Biochemist: The target is a putative endonuclease from Flavobacteriaceae: MFFVYILFSKKLNRYYIGFTSNLSQRLDFHHNDTQSRKFTYKAEDWILHFTLECKSKEQAMAIEKHIKAMKSKTYIQNLVKYPEIKHKLLSKYNV

The starting nanobody, numbered sequentially along its chain, is: EVQLVESGGGLVQAGGSLRLSCVASGITLRNRPLAWYRQPPGNERDWVATIYRSYAYYADSVKGRFTVSRDNAKNTLYLQMNSLEPEDTATYYCWDLNSSIWGQGTLVTVSS

Predicted structure:
Amino acid sequence: MFFVYILFSKKLNRYYIGFTSNLSQRLDFHHNDTQSRKFTYKAEDWILHFTLECKSKEQAMAIEKHIKAMKSKTYIQNLVKYPEIKHKLLSKYNV
Amino acid sequence: EVQLVESGGGLVQAGGSLRLSCVASGITLRNRPLAWYRQPPGNERDWVATIYRSYAYYADSVKGRFTVSRDNAKNTLYLQMNSLEPEDTATYYCWDLNSSIWGQGTLVTVSS
């Protein structure tokens, strides 16, 4: 089971988009790991904004790539506002 | 089938408190990312709070006044709302981030 997830920091006004097979472990890394963190940010206000359960790693990777390619905060906000977008993404990248 | 049913809304005076409940069926809320949203009259739904395992996140407008929590034994999500203001008037919805379903909501009206 794989998840596409999006974090938001109001302090930085930035979204972070990723995918994982273990959402809780990944959030622990983003919030608690001070030694091996991929992003050494001074922001501690990352919130979980969006999740999407995918049937495969390949589906999660394709959807993550799509969301990153949009380069649009409005699109990311709409992912939560309009559940039909989730269904369209899962159907389009049905791998 | 997954259902989320909100309750606990009502009319309350400014400065008052309410506790909202969201009872889930068809899924176990444990280990799921859950959120509260609210829709003020004539406006879009706004994010209020999110809970996932030990993590709780709040919108700035409610931070320090609202507390999100979960009772896994009752399969219920809670929102404790204190120091209510007229601007908190809205229909409140619970949301399971994974299932993409909304309940009917529960109306909170805060009078001055």
């Amino acid at each position: 089971m794989f998840f596409v997830y999006i974090l938001f920091s109001k302090k930085l006004n930035r979204y972070y988009i990723g995918f994982t097979s273990n959402l809780s472990q990944r959030l622990d890394f983003h919030h608690n790991d001070t030694q091996s963190r991929k992003f050494t940010y001074k922001a501690e206000d990352w919130i979980l904004h969006f999740t999407l359960e995918c049937k495969s790693k390949e589906q999660a990777m394709a959807i993550e790539k799509h969301i990153k390619a949009m380069k649009s905060k409005t699109y990311i906000q709409n992912l939560v506002k309009y559940p039909e977008i989730k269904h369209k993404l899962l159907s389009k990248y049905n791998v | 089938e997954v259902q989320l049913v909100e309750s606990g809304g009502g009319l309350v005076q400014a400065g008052g408190s309410l506790r909202l409940s969201c009872v889930a069926s068809g899924i176990t809320l444990r280990n799921r990312p859950l959120a509260w949203y609210r829709q003020p009259p004539g406006n879009e739904r706004d994010w209020v709070a999110t809970i996932y395992r030990s993590y709780a996140y709040y919108a700035d407008s409610v931070k320090g006044r609202f507390t999100v929590s979960r009772d896994n034994a009752k399969n219920t999500l809670y929102l404790q709302m204190n120091s209510l203001e007229p601007e908190d008037t809205a229909t409140y919805y619970c949301w399971d981030l994974n299932s993409s379903i909304w309940g009917q909501g529960t109306l909170v009206t805060v009078s001055s």

Structural biologist: All structures and binding outcomes here are computed predictions, not measurements.

Biochemist: The first mutant has glutamine in place of Tyr55, a binder CDR2 residue that lies against the target's Leu27, Asp28 and His31 and hydrogen-bonds to Asp28. Would it outcompete the starting design?

Structural biologist: No, it is predicted to lose, so the start stays. No reliable pose emerges, perhaps because this target helix needs a broad ring against it.

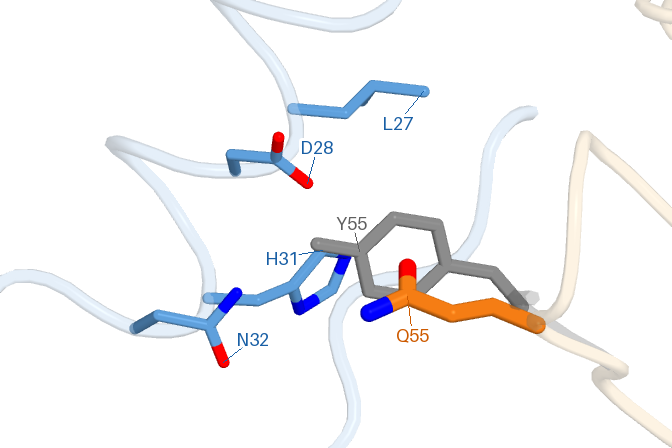
Glutamine (orange) in place of Tyr55 (gray), overlaid on the earlier pose, with target Leu27, Asp28 and His31 in blue. Here and below, any dashes link polar atoms that lie close in one sampled model; the text goes by what most predictions agree on, which may be fewer bonds.

Biochemist: The binder's Pro33, in CDR1, rests on target Leu48. Does tyrosine in its place weaken the hold?

Structural biologist: Yes, the predicted hold weakens, and the binder's placement becomes uncertain. Tyrosine may be too bulky here.

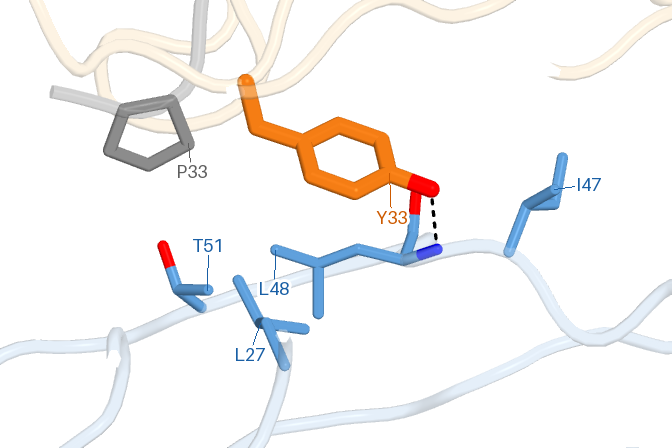
Tyrosine in place of Pro33, near target Ile47 and Leu48.

Biochemist: In CDR3, Leu97 touches target Leu48 and Ser100 touches target Pro83 and Lys86; both hydrogen-bond to Lys86. With tyrosine in place of Leu97 and leucine in place of Ser100, is binding more or less avid?

Structural biologist: More avid, by prediction, making this the best design so far. Tyr97 keeps the backbone bond to Lys86, lies against target Leu48 and His49, and hydrogen-bonds to Leu48's backbone. Leu100 gives up serine's bond but covers target Val80, Pro83 and Lys86. Either swap could be outweighing the losses, which include Tyr55's bond to target Asp28.

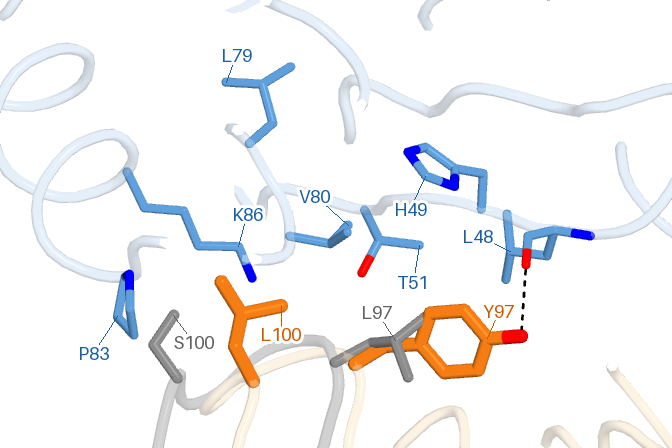
Tyrosine in place of Leu97 and leucine in place of Ser100, with target Leu48, His49, Val80, Pro83 and Lys86.

Biochemist: Is alanine in place of that new Leu100 an upgrade or a downgrade?

Structural biologist: A predicted downgrade. Alanine still meets target Pro83 and Lys86 but falls short of Val80, suggesting that this hydrophobic contact matters.

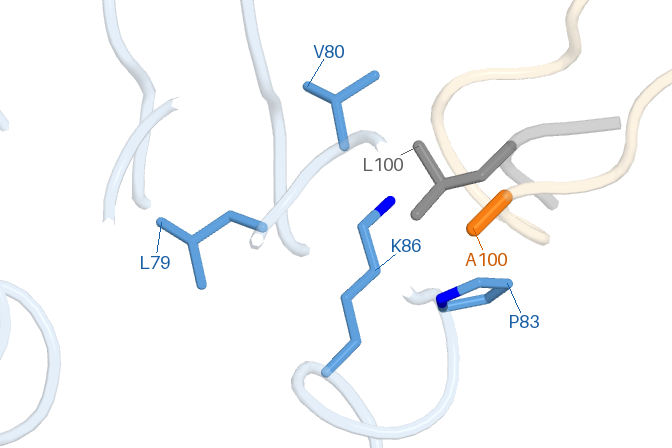
Alanine in place of Leu100, facing target Val80, Pro83 and Lys86.

Biochemist: Arg53, in CDR2, only grazes target Ser24. Is a mutant with leucine in its place worth synthesizing for tighter binding?

Structural biologist: Probably not; predicted binding looks unchanged, so arginine stays. Leucine settles against Ser24, and binder Pro33 against target Leu48, without evident benefit.

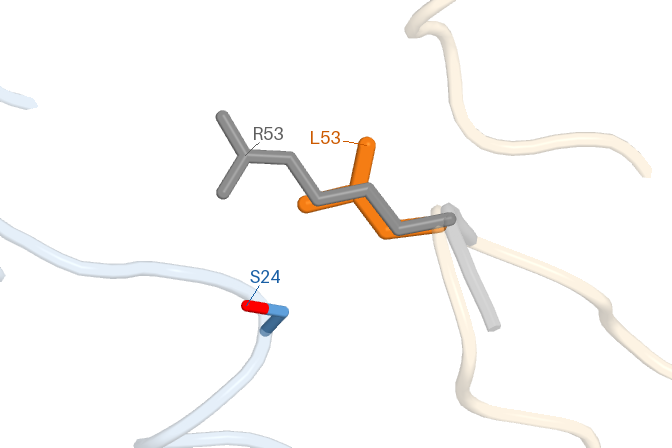
Leucine in place of Arg53, beside target Ser24.

Biochemist: Would a mutant with isoleucine in place of Leu100, which covers target Val80, Pro83 and Lys86, outcompete the best design so far?

Structural biologist: No, it would be expected to lose. The pose shifts, and isoleucine meets target Lys86 and His87. Salt bridges form elsewhere, but binder Trp95 and Tyr52 lose target Val80 and Leu23, respectively. Branching nearer the backbone may fit this patch poorly.

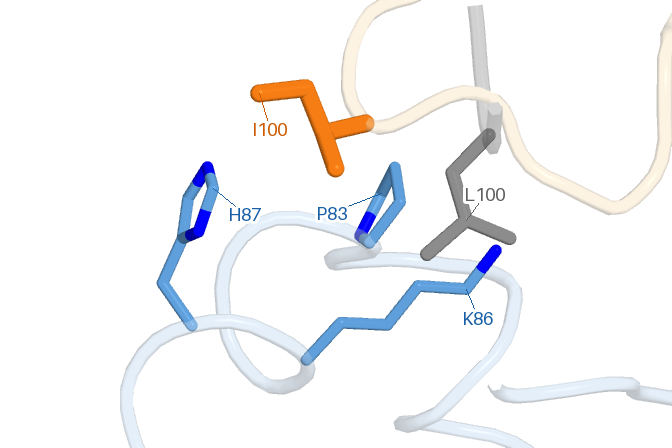
Isoleucine in place of Leu100, with the old binder overlaid on the new pose, near target Pro83, Lys86 and His87.

Biochemist: The binder's Tyr97 engages target Leu48, His49 and Lys86. Does valine in its place loosen the hold?

Structural biologist: Yes, the predicted hold is far weaker, with no dependable pose. Valine probably lacks the reach, and its side chain cannot hydrogen-bond.

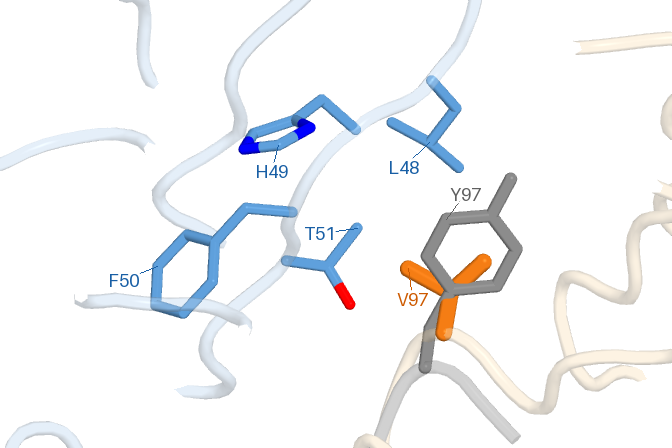
Valine in place of Tyr97, beside target Leu48 and His49.

Biochemist: Binder Tyr55 now touches target Ser24 and Asp28, while Asn98 has a backbone bond to target Lys86. With aspartate in place of Tyr55 and tyrosine in place of Asn98, is binding more or less avid?

Structural biologist: Less avid, as modelled. Tyr98 keeps that bond and adds target Phe3 and Thr51, but Tyr97 loses its own bond to Lys86. Asp55 sits near the likewise negative Asp28, so repulsion may contribute, though the swaps' effects cannot be separated.

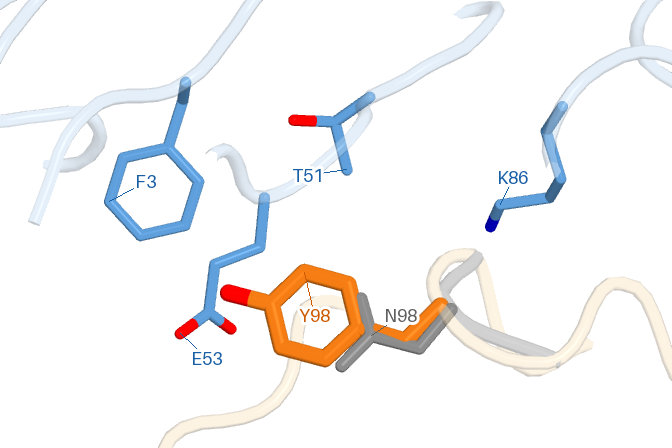
Tyrosine in place of Asn98, with target Phe3, Thr51 and Lys86.

Biochemist: Is phenylalanine in place of Leu100, on the target's Val80, Pro83 and Lys86 patch, an upgrade or a downgrade?

Structural biologist: A large predicted downgrade, leaving no convincing pose. The patch seems to favor leucine's size and shape over hydrophobicity alone.

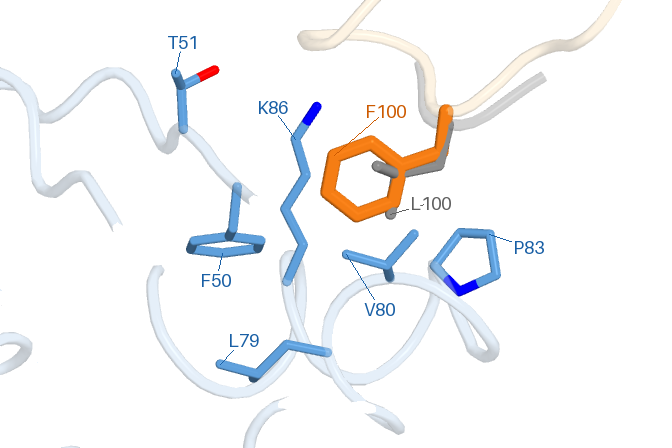
Phenylalanine in place of Leu100, near target Val80, Pro83 and Lys86.

Biochemist: Ala56, in CDR2, has no consistent contact with the target. Is a mutant with isoleucine in its place worth making?

Structural biologist: Yes, likely so: predicted binding improves, and it becomes the best design so far. Isoleucine makes no consistent contact either, so the contacts don't explain the gain.

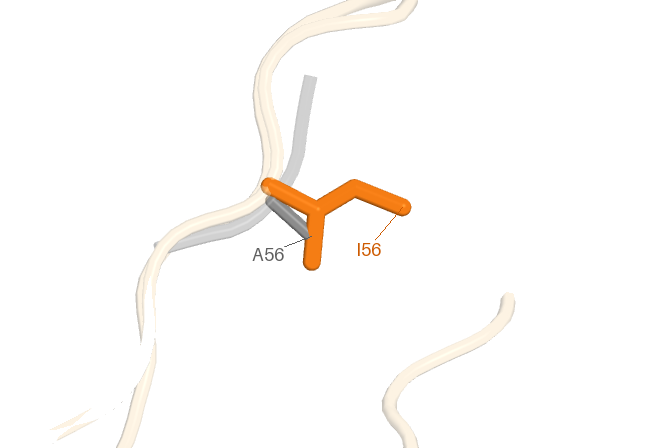
Isoleucine in place of Ala56, with no target residue close enough to show.

Biochemist: Tyr57, in CDR2, touches target His31 and bonds to target Glu44's backbone; binder Asn98 bonds to target Lys86. Would phenylalanine in place of Tyr57, with serine in place of Asn98, outcompete the best design so far?

Structural biologist: No, it is predicted to lose badly. The His31 contact and the backbone bond to Lys86 survive, but the Glu44 bond goes with tyrosine's hydroxyl. That may be the cost, although serine could share the blame.

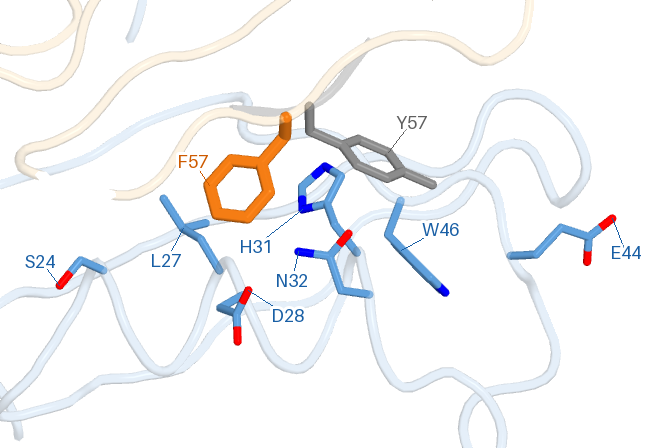
Phenylalanine in place of Tyr57, near target His31 and Glu44.

Biochemist: Binder Tyr55 now lies along target Leu27, Asp28 and His31, bonding to His31, while Tyr97 rests on target Leu48 and His49. Do leucine in place of Tyr55 and arginine in place of Tyr97 reduce the hold?

Structural biologist: Yes, the computed hold drops sharply, and the binder cannot be placed reliably. Losing both rings plausibly strips away packing, but each swap's share is unknown.

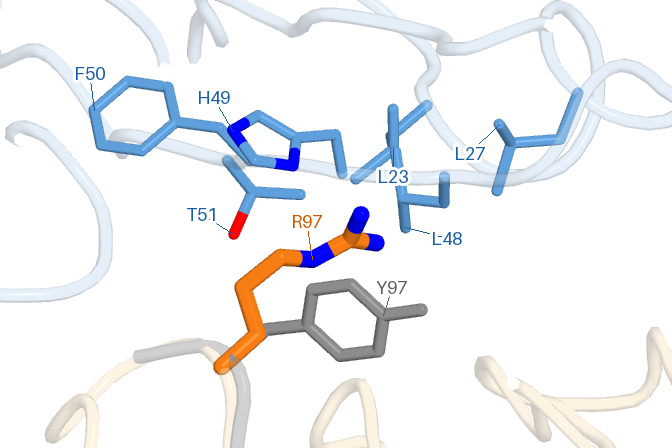
Arginine in place of Tyr97, overlaid on the earlier pose, near target Leu48 and His49.

Biochemist: The binder's Pro33 now just brushes target Leu48 and Thr51. With alanine in its place, is binding more or less avid?

Structural biologist: About equally avid in the prediction, so proline stays. Alanine skims Leu48, and binder Tyr57 gains a bond to target Asn32. A small residue seems sufficient.

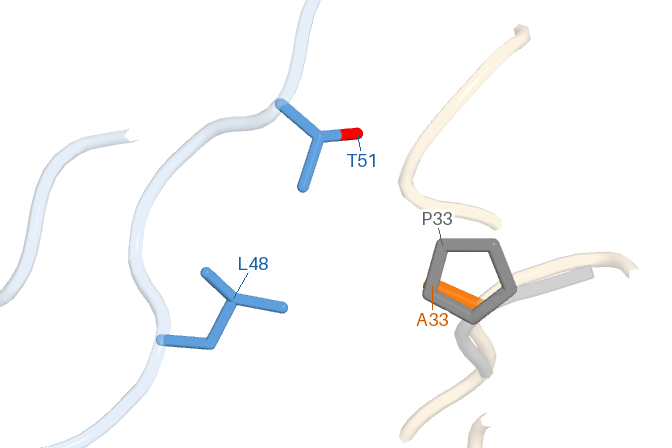
Alanine in place of Pro33, near target Leu48 and Thr51.

Biochemist: Take arginine in place of Tyr57, which meets target His31 and Glu44, and methionine in place of Tyr97, which meets target Leu48, His49 and Lys86. Upgrade or downgrade?

Structural biologist: A predicted downgrade. Arg57 bonds to His31 and touches target Ile47, while Met97 extends to target Phe50. The bonds to the Glu44 and Leu48 backbones vanish, however, and either loss might outweigh the new contacts.

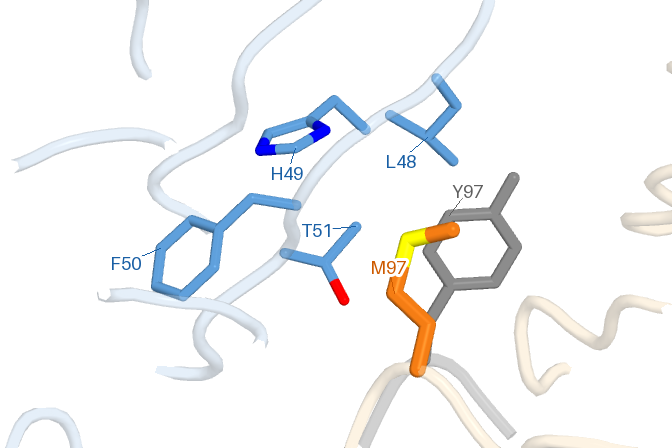
Methionine in place of Tyr97, along target Leu48, His49 and Phe50.

Biochemist: Is alanine in place of Tyr97, on the target strand carrying Leu48 and His49, worth synthesizing?

Structural biologist: No, it is expected to bind far worse, and no trustworthy pose appears. As with valine, a short side chain probably leaves the strand uncovered.

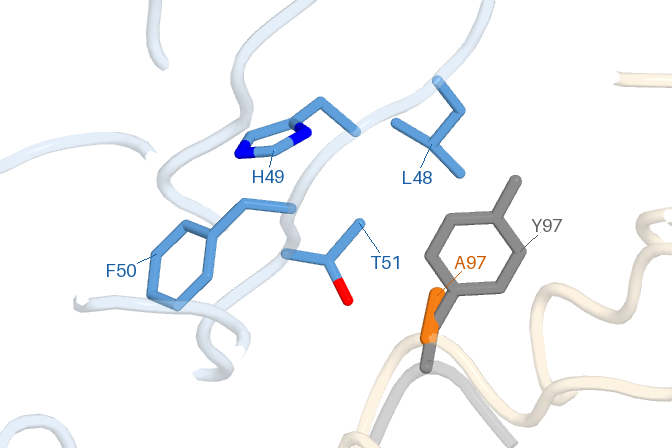
Alanine in place of Tyr97, facing target Leu48 and His49.

Biochemist: Would serine in place of Tyr55, which covers target Leu27, Asp28 and His31, beat the best design so far?

Structural biologist: No, the prediction has it losing. Serine hydrogen-bonds to Asp28, and binder Tyr57 picks up Leu27, but these apparently cannot replace the ring's packing.

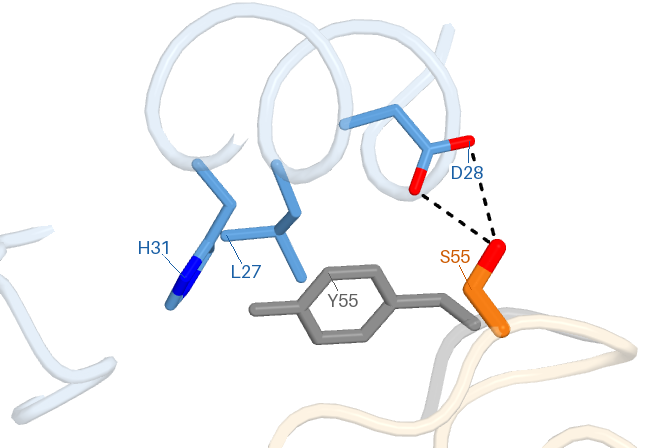
Serine in place of Tyr55, beside target Leu27, Asp28 and His31.

Biochemist: Does tryptophan in place of Tyr55, against that same target helix, weaken the hold?

Structural biologist: No, the modelled hold is about the same, and tyrosine stays. Tryptophan lies on target Leu27 and Asp28 and bonds to Leu27's backbone, consistent with a preference for aromatic rings here.

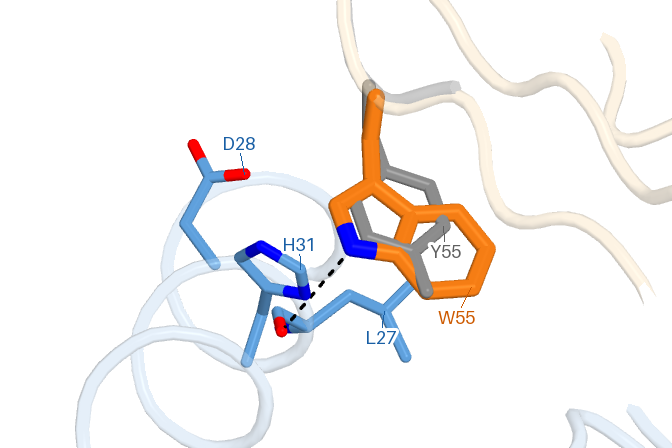
Tryptophan in place of Tyr55, with target Leu27, Asp28 and His31.

Biochemist: With asparagine in place of Tyr57, which touches target His31 and bonds to target Glu44's backbone, is binding more or less avid?

Structural biologist: More avid, by prediction, so the swap is kept. Asparagine retains the His31 contact and bonds to the backbone of target Trp46 instead. Its shorter polar side chain may fit this loop more comfortably.

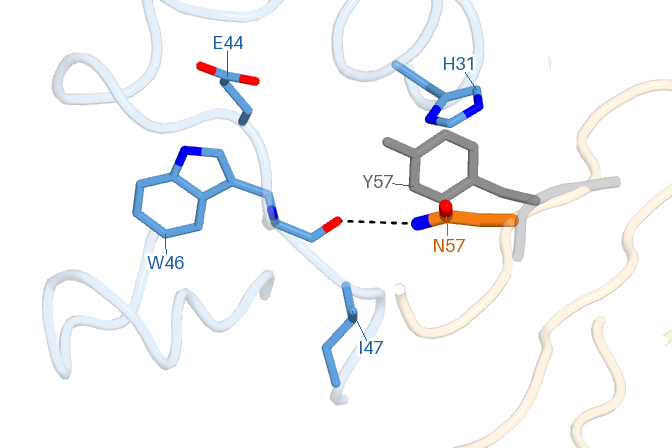
Asparagine in place of Tyr57, near target His31, Glu44 and Trp46.

Biochemist: Which design is best overall?

Structural biologist: The one carrying Ile56, Asn57, Tyr97 and Leu100: EVQLVESGGGLVQAGGSLRLSCVASGITLRNRPLAWYRQPPGNERDWVATIYRSYINYADSVKGRFTVSRDNAKNTLYLQMNSLEPEDTATYYCWDYNSLIWGQGTLVTVSS

It is predicted to bind far better than the start, with moderate confidence in the modelled interface.

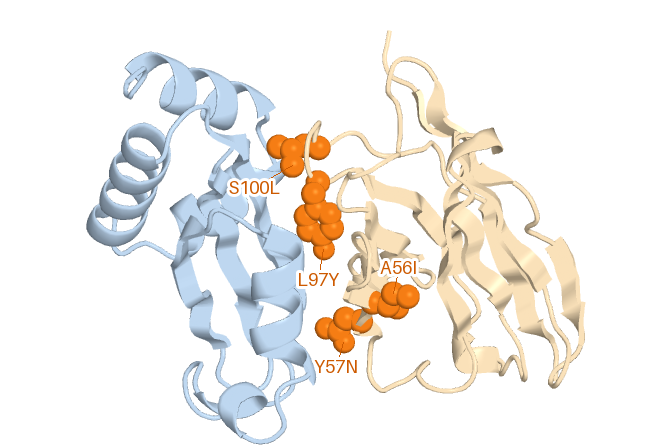
The final complex, with the target pale blue, the binder pale orange and the changed side chains as orange spheres.

Biochemist: What does this target want from a binder?

Structural biologist: In CDR3, the predictions favor tyrosine at 97, covering target Leu48 and His49 and bonding to the strand's backbone, and leucine at 100, fitting target Val80, Pro83 and Lys86. In CDR2, they favor an aromatic ring at 55 against the target helix, asparagine at 57 reaching the backbone of target Trp46, and, for unclear reasons, isoleucine at 56. Binder Trp47, Tyr52 and Trp95 add packing, though no swap tests them.

They disfavor short side chains at binder position 97, alanine, isoleucine or phenylalanine at 100, serine or glutamine at 55, and tyrosine's bulk at 33. More tentatively, they argue against a negative charge beside target Asp28.